Engineer: The target is a type II toxin-antitoxin system RelE/ParE family toxin from a Flavobacteriales bacterium: MTLEVSTSARQRLLGIWKRIRDGSSVERAEKVEERLLLRANELLAEPLKGPPEPHLAELNEGHRFLLLGRYKIIYRIIGEVIHITDFFDTKQHPSRMRG

The starting nanobody, numbered sequentially like the target, is: QVQLVESGGGLVQAGGSLRLSCAASGFTISTYFAYWYRQAPGKEREWVAAIGPSGSYTRYADSVKGRFTISRDNAKNTVYLQMNSLKPEDTAVYYCNVNRNRVLYPPVNYWGQGTQVTVSA

Analyst: All structures and effects here are computed predictions of the interface, not measurements.

Engineer: In the nanobody's CDR3, Leu104 rests against target Trp17. What does L104Y do?

Analyst: The predicted effect is negative. Tyrosine keeps Trp17 and reaches target Leu14, so the contacts don't explain the drop.

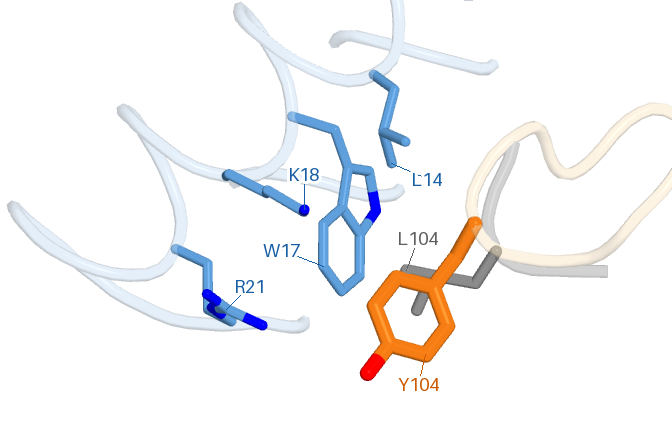
L104Y near target Leu14, Trp17, Lys18 and Arg21, with the old side chain gray, the new one orange and target residues blue. Throughout, dashed lines are the polar contacts of just the one model drawn; a bond that most other predictions lack is treated as absent in the text.

Engineer: And A50P/S56G/Y105V? In CDR2, Ala50 and Ser56 graze target Leu38 and Glu34 respectively, while CDR3's Tyr105 backbone hydrogen-bonds to target Arg10.

Analyst: Computed binding goes down. The backbone bond survives, but neither CDR2 position holds a steady contact. Proline and glycine may disturb that loop, though no substitution is isolated.

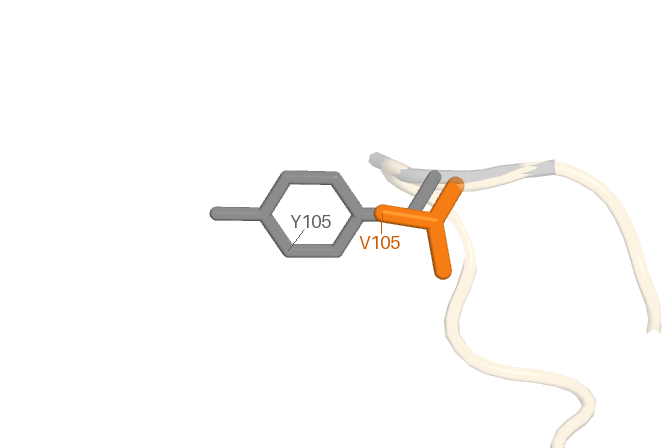
Y105V, with no target residue close enough to draw.

Engineer: CDR3's Val103 sits against target Leu13, Leu14 and Trp17, its backbone bonded to Glu33. What about V103A?

Analyst: It is predicted to be beneficial and becomes the baseline. Alanine keeps all but Trp17. Elsewhere, binder Tyr57 gains a hydrogen bond to target Leu38's backbone, and binder Asn101 loses one to target Arg10. The smaller residue may let this particular design settle differently.

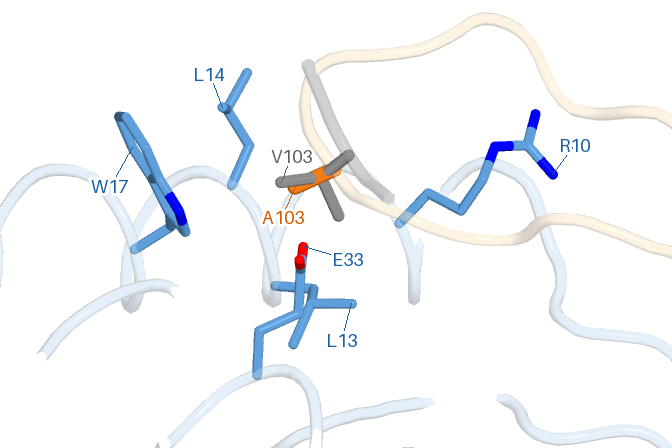
V103A beside target Arg10, Leu13, Leu14, Trp17 and Glu33.

Engineer: CDR2's Pro53 has no steady target contact in this baseline. How does P53T fare?

Analyst: It ranks worse. Threonine hydrogen-bonds to target Glu34, but binder Tyr37 and Tyr57 lose their bonds to the backbones of target Met1 and Leu38. Proline's rigidity may help position the binder.

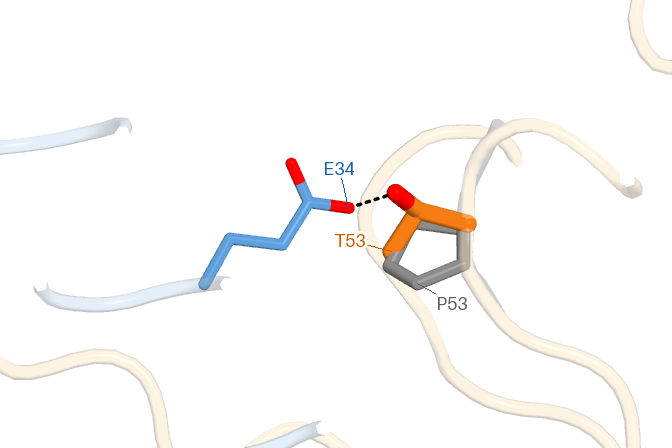
P53T beside target Glu34.

Engineer: CDR2's Tyr57 lies against target Leu38 and Asn41 and hydrogen-bonds to the backbones of Leu38 and Glu42. What happens with Y57D?

Analyst: It is predicted to diminish binding. Only the Leu38 packing remains. Aspartate probably lacks the reach, and it brings negative charge toward an acidic helix.

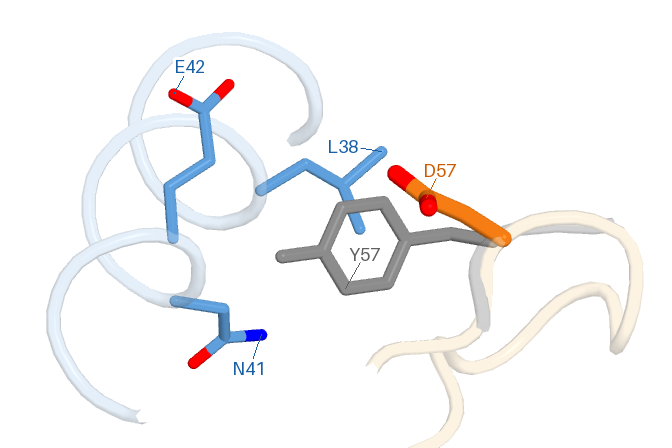
Y57D with target Leu38, Asn41 and Glu42.

Engineer: What about S54R/R102H/L104M? CDR2's Ser54 brushes target Glu34, CDR3's Arg102 forms salt bridges with target Glu30 and Glu33, and Leu104 touches target Trp17.

Analyst: The predicted effect is negative. Arg54 pairs with Glu34, and His102 touches Trp17 and hydrogen-bonds to Glu33, but the original salt bridges disappear. Met104 shifts to target Leu14, and the Tyr37 and Tyr57 bonds to target Met1 and Leu38 go. Losing Arg102's charge plausibly contributes.

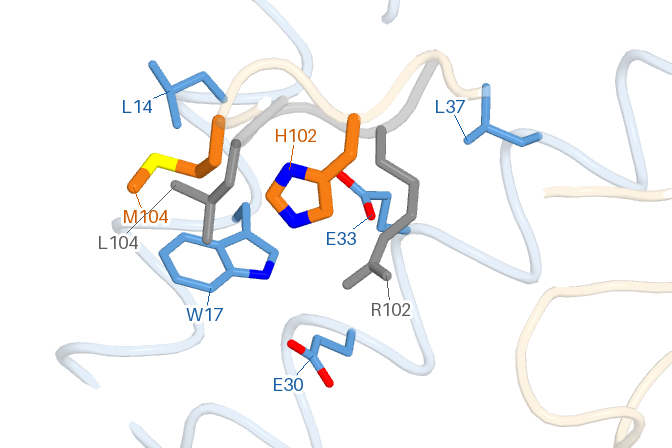
R102H/L104M among target Leu14, Trp17, Glu30, Glu33 and Leu37.

Engineer: CDR1's Tyr35 hydrogen-bonds to target Asn41 and touches Leu44. Tyr57 lies along target Leu38, Asn41 and Glu42, and Ala103 meets target Leu13, Leu14 and Glu33. How about Y35W/Y57H/A103V?

Analyst: This mutant ranks far worse. No reliable binding arrangement emerges, so there are no contacts to explain why.

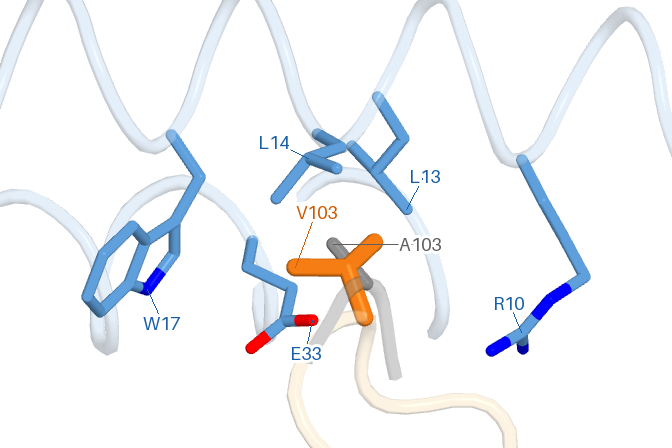
A103V with target Arg10, Leu13, Leu14, Trp17 and Glu33.

Engineer: And Y35S/A103S/L104M, changing the residues that meet target Asn41 and Leu44, the Leu13 patch, and Trp17?

Analyst: It is predicted to be deleterious. Ser103 adds a hydrogen bond to target Glu33 and Met104 keeps Trp17, but Ser35 makes no steady contact. Binder Tyr37 leaves target Met1 and Thr2, while Phe33, Pro53 and Ser54 engage target Glu34. Losing Tyr35 may let the binder slide.

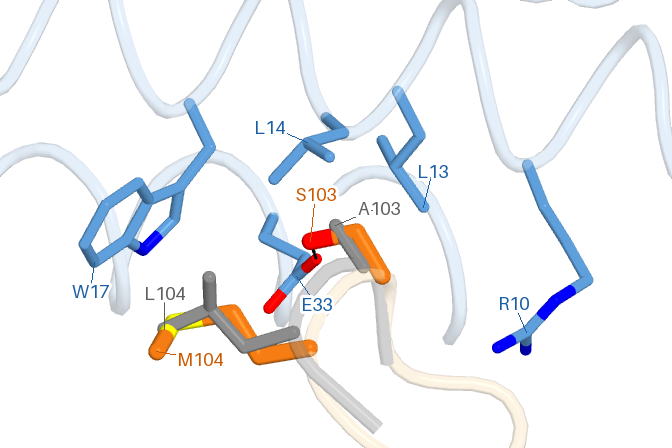
A103S/L104M near target Arg10, Leu13, Leu14, Trp17 and Glu33.

Engineer: CDR3's Asn101 touches target Val5, with Tyr35 and Ala103 placed as before. What does Y35I/N101D/A103G do?

Analyst: Computed binding goes down sharply, and the complex cannot be placed with confidence. Removing the tyrosine, adding charge near hydrophobic residues or loosening the loop could each contribute.

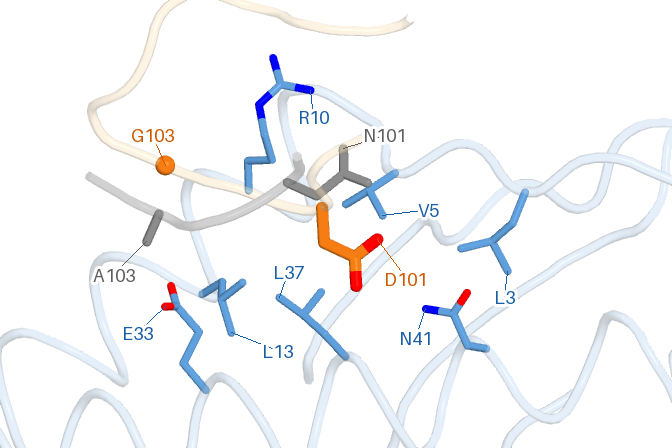
N101D/A103G laid onto the earlier design's pose, with target Leu3, Val5, Arg10, Leu13, Glu33, Leu37 and Asn41.

Engineer: CDR1's Phe33 covers target Leu37, Leu38 and Asn41. What about F33W/Y57L/L104M, which also alters the partners of target Glu42 and Trp17?

Analyst: It ranks worse. Met104 keeps Trp17, but Trp33 misses Leu37, and Leu57, unable to hydrogen-bond through its side chain, retains only Leu38. The weaker grip on that helix is a likely cause.

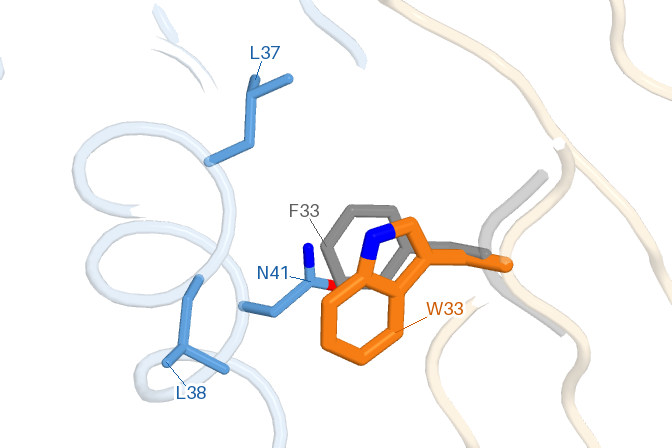
F33W against target Leu37, Leu38 and Asn41.

Engineer: CDR2's Arg59 only skims target Glu42 in the baseline. Does R59K matter?

Analyst: It is predicted to be neutral. Lysine, also long and positive, skims Glu42 too. Binder Tyr57 loses its bond to target Leu38 without evident cost.

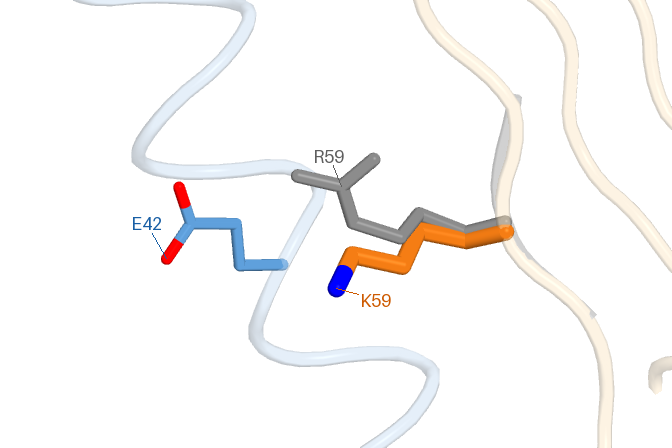
R59K near target Glu42.

Engineer: What does F33Q do at the contact with target Leu37, Leu38 and Asn41?

Analyst: Computed binding goes down. Glutamine retains only Leu38, suggesting that a flexible polar chain covers these leucines less well than a flat hydrophobic ring.

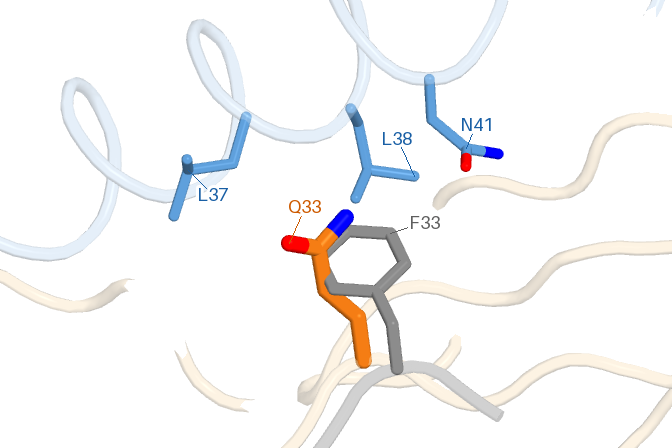
F33Q with target Leu37, Leu38 and Asn41.

Engineer: And Y35R/R102I/P107E? Tyr35 bonds to target Asn41, Arg102 pairs with target Glu30 and Glu33, and CDR3's Pro107 leans on target Arg10.

Analyst: The predicted effect is strongly negative, with no trustworthy placement. Isoleucine cannot form salt bridges, but the substitutions' effects are inseparable. Every mutant replacing Tyr35 so far ranks worse, always alongside other changes.

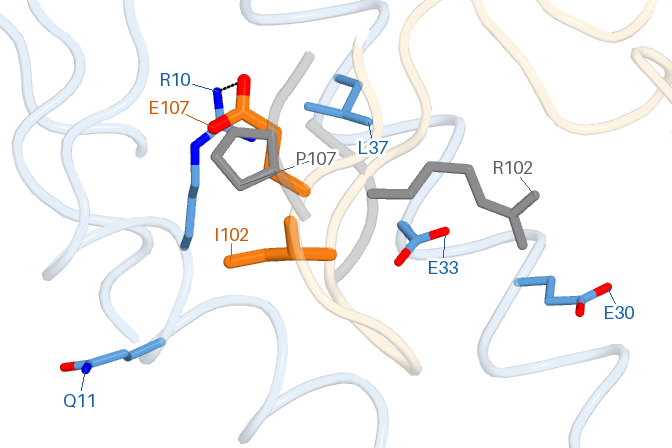
R102I/P107E with target Arg10, Gln11, Glu30, Glu33 and Leu37.

Engineer: Back at Arg59, with its glancing contact to target Glu42, what about R59T?

Analyst: It is predicted to boost binding and joins Ala103 in the baseline. Threonine just grazes target Ala45, and Tyr57 loses its bond to target Leu38. The contacts don't explain the gain; perhaps a short side chain fits more easily than arginine or lysine.

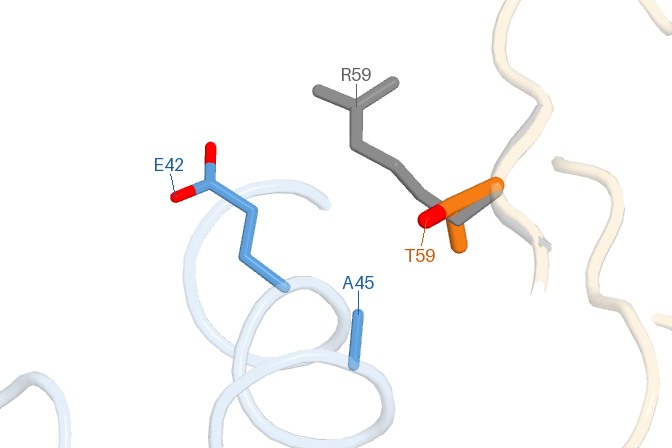
R59T beside target Glu42 and Ala45.

Engineer: How does P53T/Y57T/A103V fare? Pro53 has no steady partner, Tyr57 now touches only target Leu38, and Ala103 meets target Leu13, Leu14 and Glu33.

Analyst: It ranks far worse. Thr53 hydrogen-bonds to target Glu34, Thr57 keeps Leu38, and Val103 regains target Trp17. However, binder Phe33 loses target Asn41, and Arg102 loses its salt bridge to target Glu30. The CDR2 substitutions may shift the binder, since both positions also fare worse when changed alone.

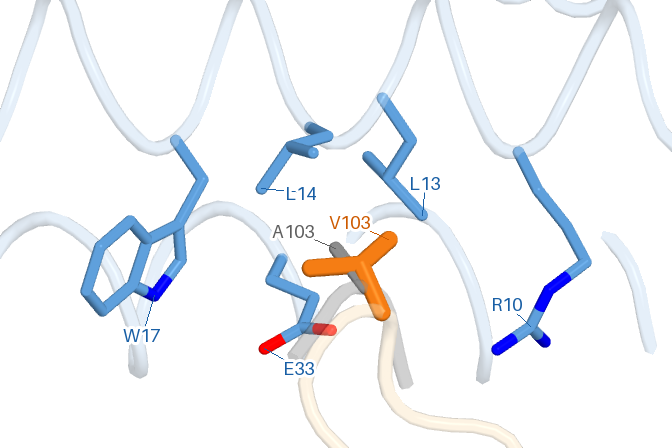
A103V near target Arg10, Leu13, Leu14, Trp17 and Glu33.

Engineer: And N101L/A103V/N109R? Asn101 touches target Val5 and bonds through its backbone to Arg10, Ala103 sits as before, and CDR3's Asn109 has no steady contact.

Analyst: The predicted effect is positive, making this the baseline. Leu101 settles against target Leu37, and Val103 keeps alanine's contacts. Arg109 forms a salt bridge with target Glu4 and a hydrogen bond to Leu3's backbone. Hydrophobic packing and charge pairing probably help, though no substitution can take individual credit.

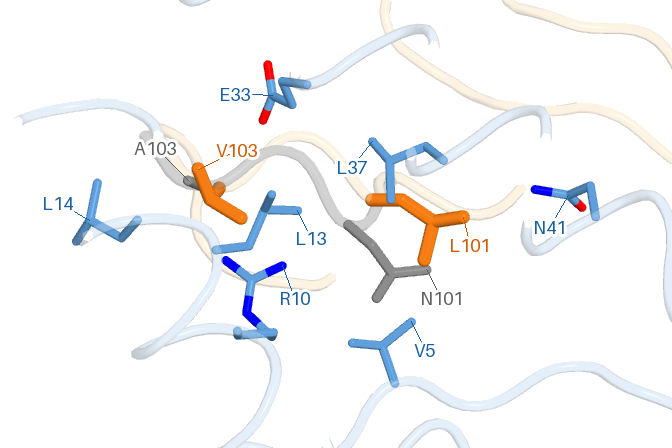
A103V/N101L among target Val5, Arg10, Leu13, Leu14, Glu33, Leu37 and Asn41.

Engineer: Which design is best overall?

Analyst: That one. It carries R59T/N101L/N109R, with Val103 restored, and ranks far better than the start, with a confidently predicted interface: QVQLVESGGGLVQAGGSLRLSCAASGFTISTYFAYWYRQAPGKEREWVAAIGPSGSYTTYADSVKGRFTISRDNAKNTVYLQMNSLKPEDTAVYYCNVNRLRVLYPPVRYWGQGTQVTVSA

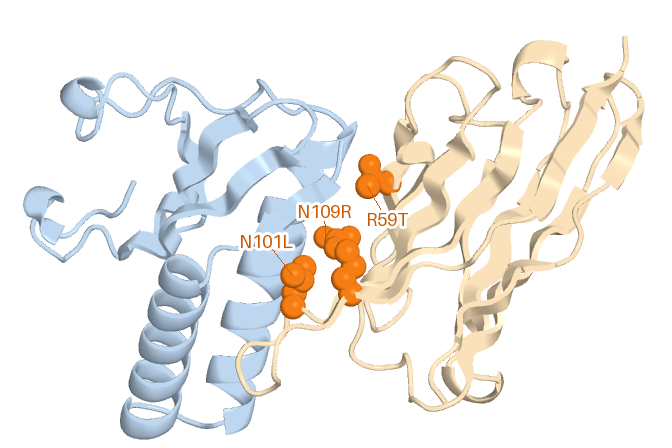
The final complex, target pale blue and binder pale orange, with side chains that differ from the start as orange spheres.

Engineer: What does this target want from a binder?

Analyst: The predictions favor hydrophobic and aromatic cover along the target helix spanning Leu37 to Ala45. Binder Phe33 and Leu101 meet Leu37, Tyr35 and Tyr57 combine packing with hydrogen bonds to Asn41 and Glu42's backbone, and framework Trp47 covers Leu44 and Ala45.

They also favor positive charge at binder position 102, facing target Glu30 and Glu33, and probably at 109, facing Glu4. Nearby, framework Tyr37 holds target Met1 and Thr2. A small hydrophobic residue at 103 suits target Leu13 and Leu14, with alanine or valine depending on context. Leu104 suits target Trp17, while Tyr105's backbone and Pro107 engage target Arg10. At 59, threonine is preferred to a long positive chain.

The predictions argue against polar replacements for Phe33, shortening Tyr57, putting tyrosine at 104 and, less directly, replacing Tyr35 or Arg102. Avoid trading established contacts for bonds to target Glu34: every mutant that gains one ranks worse.